Tracing a minibinder across an SPK domain

A tyrosine lies on a loop at the very start of the target, the SPK domain-containing protein of Caenorhabditis bovis, beside a largely helical binding site. Every structure and effect on binding described here came from computation rather than experiment.

Target sequence: MYQRRISEIIDSVRGLLCEYNFSSQQHRYFVRLAQHKTLVDSYIKLKPHLGRSEIMREYDRIFTQYREKAIRTFSILHVSMHMGQTMPEDFMWALDNDLYEMCKCFDAVVVQMRGSHANFLL

Starting binder: MKNYSPKQQEIIDVISIKAIELATDIIKDGTENGDSKKEIIDMIENAMRQLFEARNEMIKEVENQ

Computed backbone of the complex, before any changes:
Amino acid sequence: MYQRRISEIIDSVRGLLCEYNFSSQQHRYFVRLAQHKTLVDSYIKLKPHLGRSEIMREYDRIFTQYREKAIRTFSILHVSMHMGQTMPEDFMWALDNDLYEMCKCFDAVVVQMRGSHANFLL
Amino acid sequence: MKNYSPKQQEIIDVISIKAIELATDIIKDGTENGDSKKEIIDMIENAMRQLFEARNEMIKEVENQ
Repeated sequence: MYQRRISEIIDSVRGLLCEYNFSSQQHRYFVRLAQHKTLVDSYIKLKPHLGRSEIMREYDRIFTQYREKAIRTFSILHVSMHMGQTMPEDFMWALDNDLYEMCKCFDAVVVQMRGSHANFLL
Repeated sequence: MKNYSPKQQEIIDVISIKAIELATDIIKDGTENGDSKKEIIDMIENAMRQLFEARNEMIKEVENQ
């Protein structure tokens, strides 16, 4: 059912092997923004369907706290990007940590559906 | 903790993004279609296995460049 999509993802990422200039602060910022937008979209899509499980309620709480922090952090980083300034590393590191924790929480939702432990996203 | 090059880190990050997107859609579609939890999980496991195997291959390819 999803095999075509899996192959398309793999081919797209293999295309990155041919690209150069991955280390710019601008690129790092846009990757983090993409991760954030994916988590927001995932939350919106999943919320009506996963319902009232304990793990989903905990995910909802943690995601809400994350989103409030992320709005403030991205606002600061966006100004730095727009002004051509060096990105504040402490804000980039805080965002990295917050994104890492949210990926762990998402993995916990998937693990709960399986009834076993697995590290899909870590 | 392993230190990845910027190119390796980009591959890891993009695969993570796409894995979240795909897993989310599998859960949403499966729930809406009335698929069992086992069917949904089997689809996620298959998808994640393929994505992470490809990720690991790409990391090794960059390492050998």

Each round altered the parent sequence, the best design so far, and was compared with it. Replacements always name binder residues, and their contact partners belong to the target.

Round 1. In p.Ile17Tyr/p.Ile27Trp, Ile17 had rested on target Ala34, Gln35 and Thr38, and Ile27 on Leu46 and Met113. Following these replacements, the binder was predicted to bind far more weakly. No reliable pose emerged; either ring may have been too bulky.

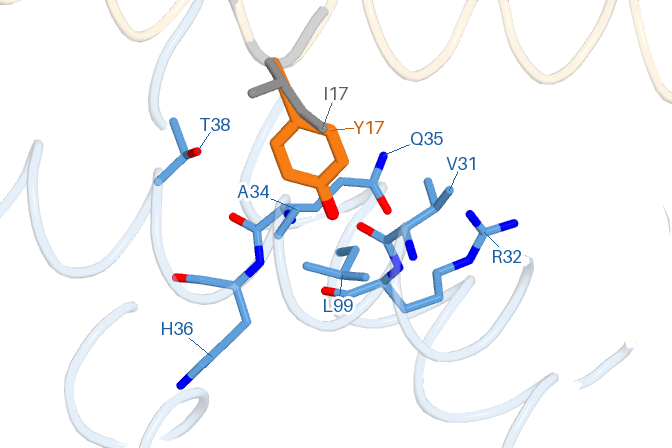
p.Ile17Tyr overlaid on the parent pose near target Ala34, Gln35 and Thr38, with the old side chain gray, the new orange and target residues blue. In every panel, a dashed line is a polar contact in that particular model; some don't hold up in repeat predictions, and the text doesn't count them.

Round 2. Consider p.Ser16Arg/p.Lys37Asn, where Ser16 had only grazed target Cys103 and Leu121, and Lys37 had grazed Met113. The pair helped predicted binding and became the parent sequence. Arg16 lay against Cys103, probably through its longer reach, while Asn37 stayed peripheral. Binder Asp42 also gained a salt bridge to target Arg114, so the credit could not be assigned.

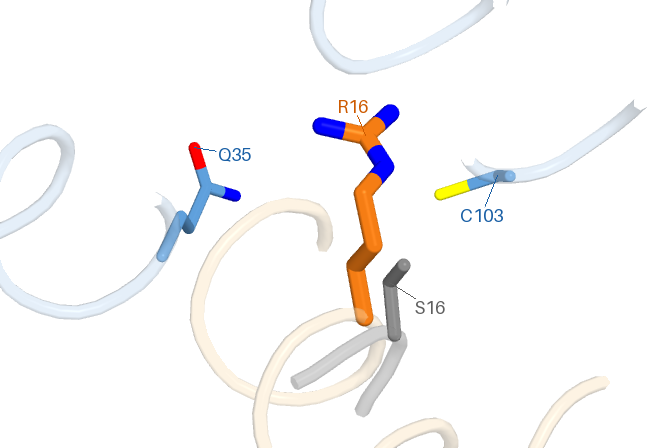
p.Ser16Arg beside target Gln35 and Cys103.

Round 3. Before p.Ile20His/p.Leu22Lys, Ile20 touched target Thr38, and Leu22 touched Tyr2 and Arg5. The pair made modelled binding much weaker. His20 hydrogen-bonded to Ser42, but Lys22 moved to Ile6 and Ile9, and the binder lost polar links to Tyr2, Arg5 and Arg32. Polar groups perhaps suited these greasy surroundings poorly.

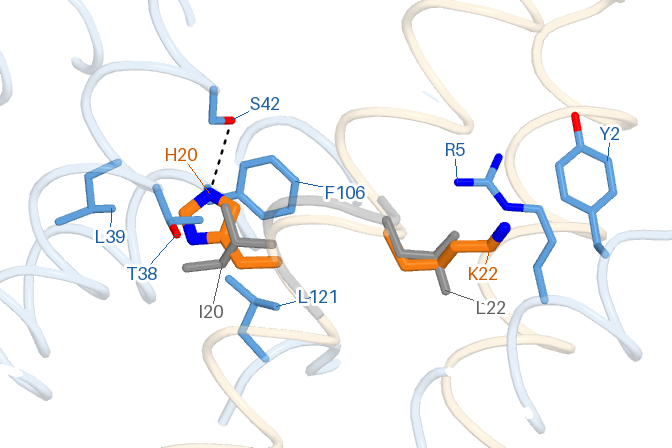
p.Ile20His/p.Leu22Lys among target Tyr2, Arg5, Ser42 and Phe106.

Round 4. In p.Thr24Gly/p.Ile41Leu, Thr24 had hydrogen-bonded to target Ser42 and touched Lys45 and Leu46, while Ile41 met Val110, Met113 and Arg114. Afterward, predicted binding was far weaker, without a trustworthy pose. Glycine removes the side chain and destabilizes helices, though leucine's different branching may also have mattered.

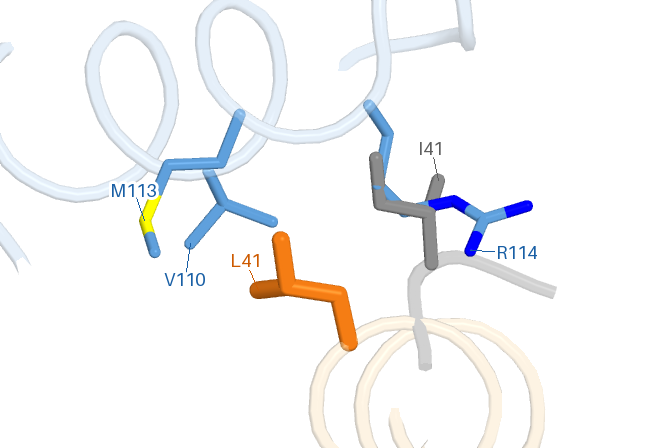
p.Ile41Leu near target Val110, Met113 and Arg114.

Round 5. Take p.Lys38Glu, at a position with no lasting target contact. It helped predicted binding and was carried forward. Glu38 formed a salt bridge with target Arg114, suggesting that negative charge suited this neighbourhood better than positive.

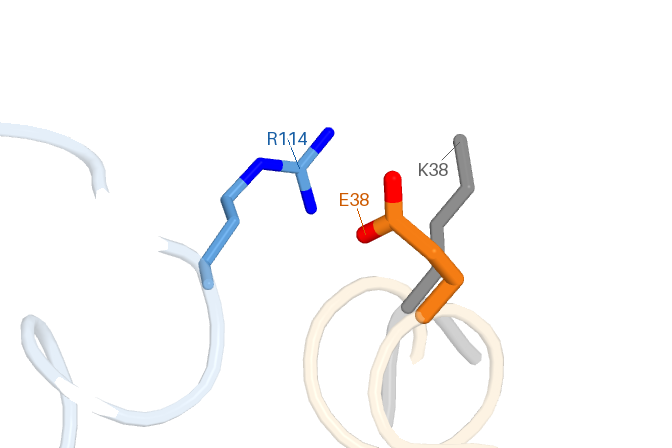
p.Lys38Glu beside target Arg114.

Round 6. The replacement p.Val62Ile enlarged another residue lacking steady contact. It made computed binding essentially no different and was not kept. Ile62 reached target Leu17, but this contact near the binder's end apparently added little.

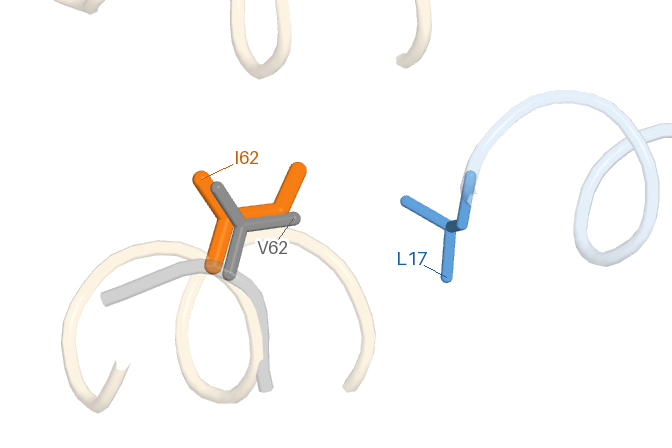
p.Val62Ile beside target Leu17.

Round 7. In p.Lys18Arg/p.Leu51Trp, both original residues had leaned on target Ile9, and Leu51 also on Ile10. Following the change, the binder was expected to bind much more weakly. Its placement was uncertain, so crowding by tryptophan was only a plausible guess.

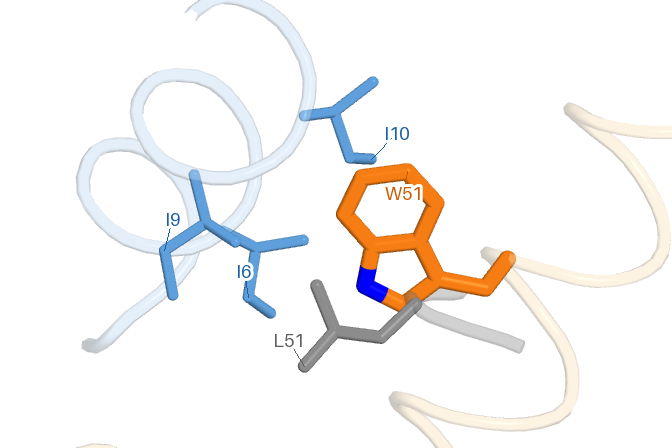
p.Leu51Trp overlaid on the parent pose near target Ile6, Ile9 and Ile10.

Round 8. Now consider p.Ile15Leu/p.Leu22Asp, where Ile15 had touched target Val13, and Leu22 had covered Tyr2 and Arg5. The pair badly hurt predicted binding. Leu15 retained Val13, but Asp22 held no steady contact, and binder Lys7 let go of Leu17 and Phe22. Losing leucine's nonpolar surface at position 22 seemed the likelier cause.

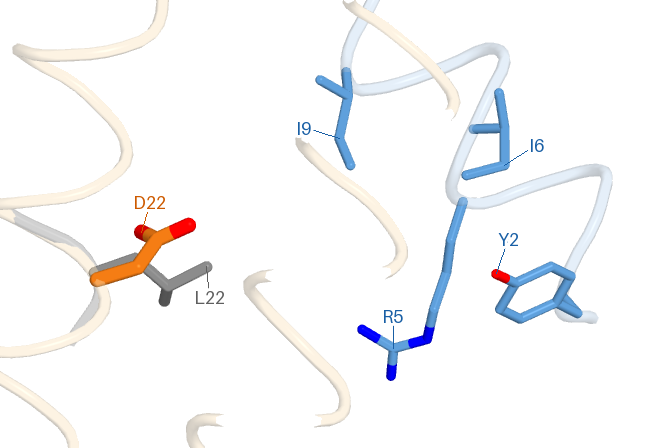
p.Leu22Asp near target Tyr2 and Arg5.

Round 9. Ahead of p.Ile20Thr/p.Leu22Glu, Ile20 met target Thr38, Phe106 and Leu121, and Leu22 still met Tyr2 and Arg5. The replacements made modelled binding far weaker. Thr20 lost Leu121, and Glu22 touched only Ile9. Charge of either sign at position 22 had now accompanied large losses, though never as the sole change.

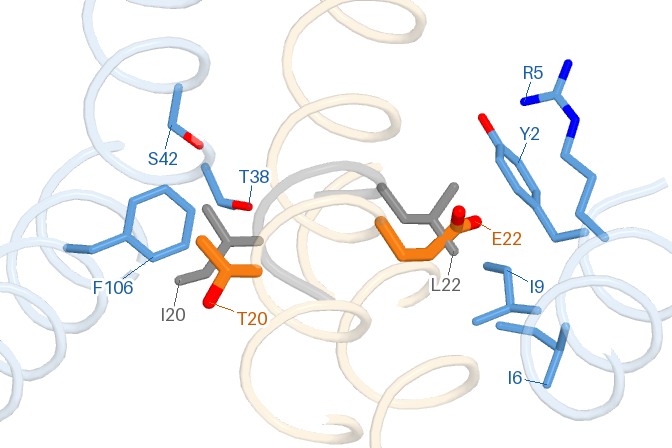
p.Ile20Thr/p.Leu22Glu among target Tyr2, Arg5, Ile9, Thr38 and Phe106.

Round 10. In p.Ile11Glu/p.Arg16Tyr, Ile11 had lain against target Leu17, and Arg16 against Cys103. With both replaced, predicted binding was much weaker, and no dependable pose appeared. A carboxylate facing leucine was probably costly, although the stiff tyrosine could have contributed.

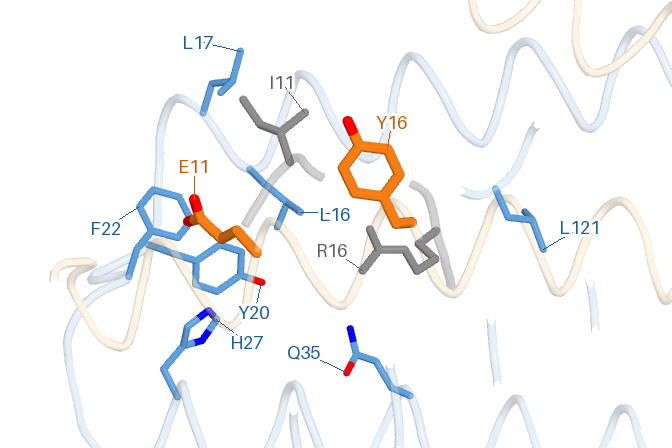
p.Ile11Glu/p.Arg16Tyr overlaid on the parent pose near target Leu17, Phe22, Gln35 and Leu121.

Round 11. Take p.Ile12Val/p.Arg16His, where Ile12 had no regular partner and Arg16 touched target Cys103. The pair hurt computed binding. Val12 remained out of contact, while His16 switched to Leu121, which binder Phe52 lost. The shorter histidine may have substituted poorly for arginine.

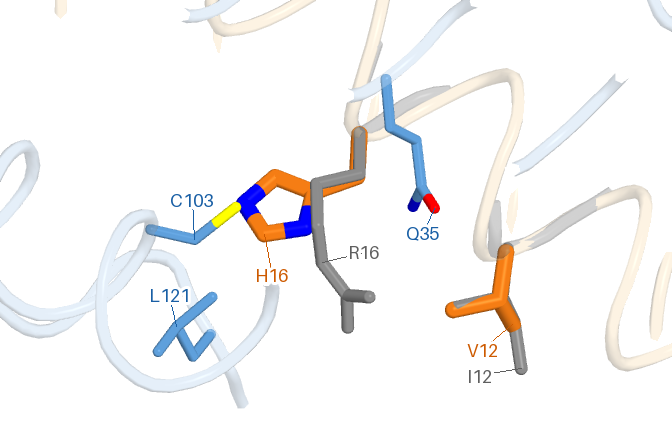
p.Ile12Val/p.Arg16His with target Gln35, Cys103 and Leu121.

Round 12. Before p.Arg16Leu/p.Ala47Tyr, Arg16 contacted target Cys103, and Ala47 contacted Ile6. The pair made predicted binding weaker. Leu16 kept Cys103, and Tyr47 spread over Tyr2, Gln3 and Ile6. Binder Glu10 traded His27 for Arg32, but the contacts offered no clear explanation.

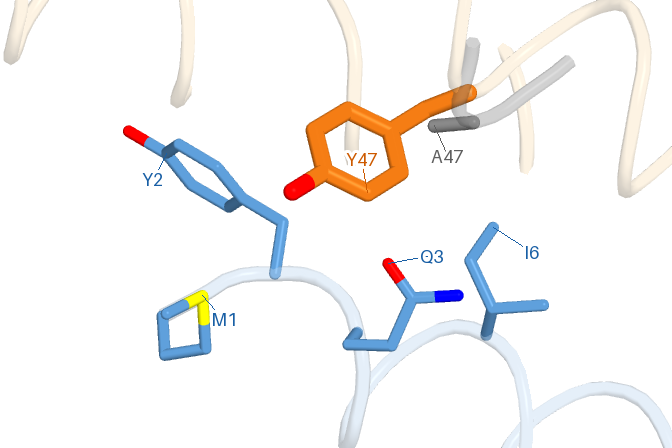
p.Ala47Tyr near target Tyr2, Gln3 and Ile6.

Round 13. In p.Glu10Leu/p.Ile17Val, Glu10 had touched target Phe22 and hydrogen-bonded to His27, while Ile17 met Ala34, Gln35 and Thr38. Following these replacements, the binder was predicted to bind far more strongly, and it became the parent sequence. Leu10 nestled among Leu16, Tyr20 and Phe22, Val17 exchanged Ala34 for Leu39, and binder Arg16 reached Tyr100. Leucine plausibly matched that hydrophobic patch better than glutamate, and valine may have eased the fit; neither was tried alone.

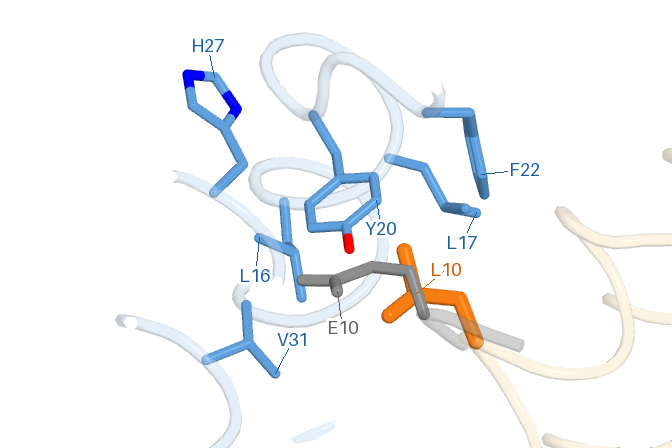
p.Glu10Leu among target Leu16, Tyr20, Phe22 and His27.

Round 14. Consider p.Glu21Trp, whose glutamate had rested on target Thr38. It left modelled binding about unchanged and was not adopted. Trp21 added Arg5 and Ile9, so there was apparently room for a ring but little reward.

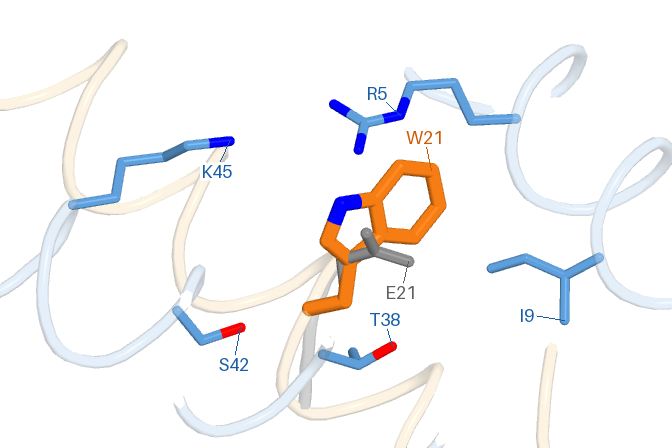
p.Glu21Trp near target Arg5, Ile9 and Thr38.

Round 15. Before p.Arg16Ile/p.Thr24Asn, Arg16 touched target Tyr100 and Cys103, and Thr24 sat against Ser42, Lys45 and Leu46. The pair made predicted binding far weaker. The binder shifted, Ile16 lost Tyr100, and Asn24 only brushed threonine's former partners. As with glycine earlier, threonine's compact, branched shape may have been missed.

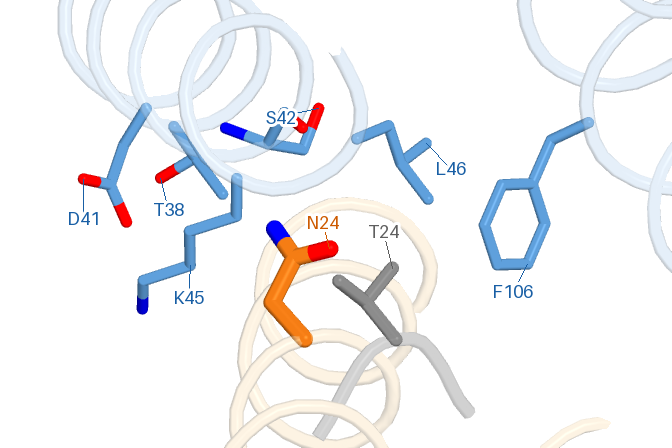
p.Thr24Asn near target Ser42, Lys45 and Leu46.

Round 16. The replacement p.Arg55Met changed a residue that scarcely reached target Ile10. Afterward, the binder was expected to bind about as strongly as before, and the parent sequence stayed. Met55 was equally distant, suggesting that this charge mattered little.

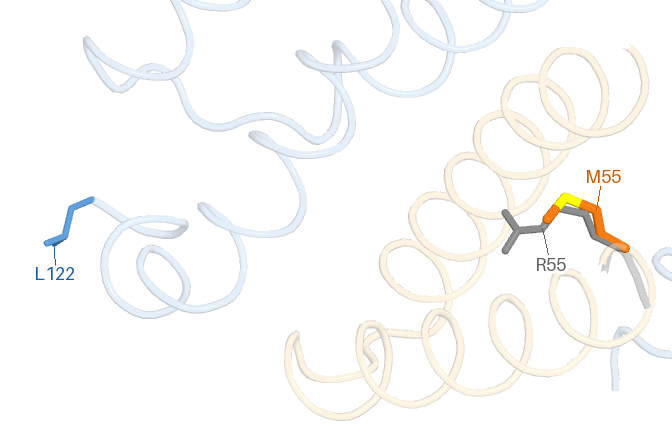
p.Arg55Met with target Leu122.

Round 17. Take p.Asn37Gln/p.Ile40Leu, where Asn37 had skimmed target Met113 and Ile40 had pressed against it. The pair did not appreciably change predicted binding and was set aside. Gln37 hydrogen-bonded to the Met113 backbone while Leu40 lost contact, so gain and loss may have cancelled.

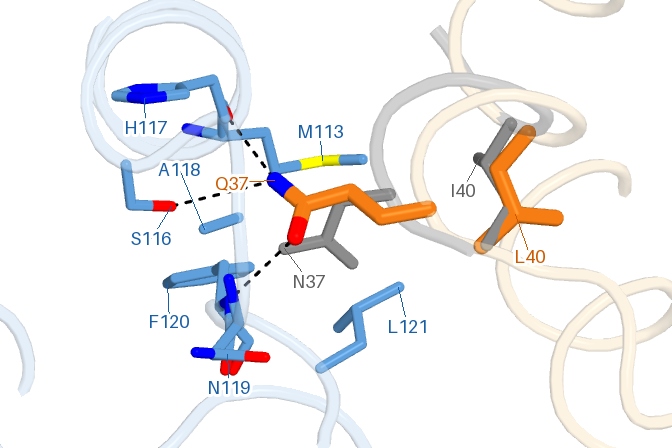
p.Asn37Gln/p.Ile40Leu near target Met113.

Round 18. In p.Ile20Trp/p.Arg55Gly, Ile20 had sat among target Leu39, Cys103, Phe106 and Leu121, while Arg55 hardly touched Ile10. The pair made computed binding much weaker. Trp20 reached Tyr59 and Met102 but left Cys103 and Leu121, and binder contacts elsewhere along that helix rearranged. The ring may have wedged the helix aside, and glycine may have loosened the second helix.

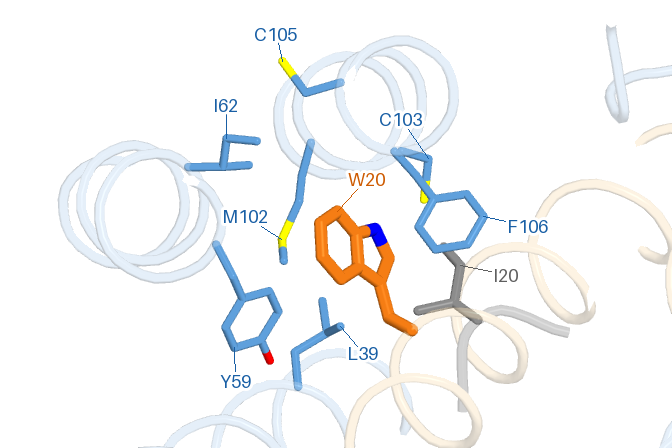
p.Ile20Trp among target Leu39, Tyr59, Met102 and Phe106.

The best design came from round 13 and carried p.Glu10Leu/p.Ser16Arg/p.Ile17Val/p.Lys37Asn/p.Lys38Glu. It was predicted to bind far better than the starting binder, with a confidently modelled interface.

Final binder: MKNYSPKQQLIIDVIRVKAIELATDIIKDGTENGDSNEEIIDMIENAMRQLFEARNEMIKEVENQ

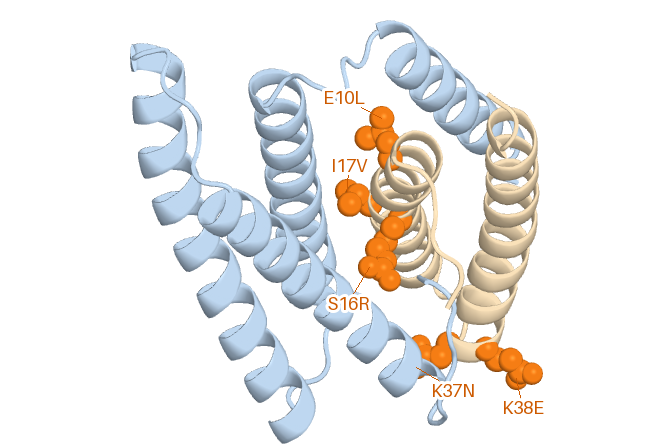
The final complex, with the target pale blue, the binder pale orange and side chains differing from the start as orange spheres.

The predictions favored moderately sized nonpolar side chains along the binder's first helix: Leu10 against target Leu16, Tyr20 and Phe22; Ile11 against Leu17; Val17 and Ile20 around Leu39; Leu22 against Tyr2 and Arg5; and Ile27 against Leu46 and Met113. They also favored long Arg16 beside target Tyr100 and Cys103, and compact Thr24 beside Ser42. On the second helix, binder Ile41 covered target Met113, and Leu51 covered Ile6 and Ile9. An acid at binder position 38, near target Arg114, was favored too, although its salt bridge was not among the final contacts, where binder Glu45 paired with that arginine.

The predictions argued against large rings at binder positions 17, 20, 27 and 51, polar side chains at 20, charges at 11 and 22, and giving up Arg16 or Thr24. These warnings came from paired replacements, so individual blame remained uncertain. The changes tried alone at positions 21, 55 and 62 made little predicted difference.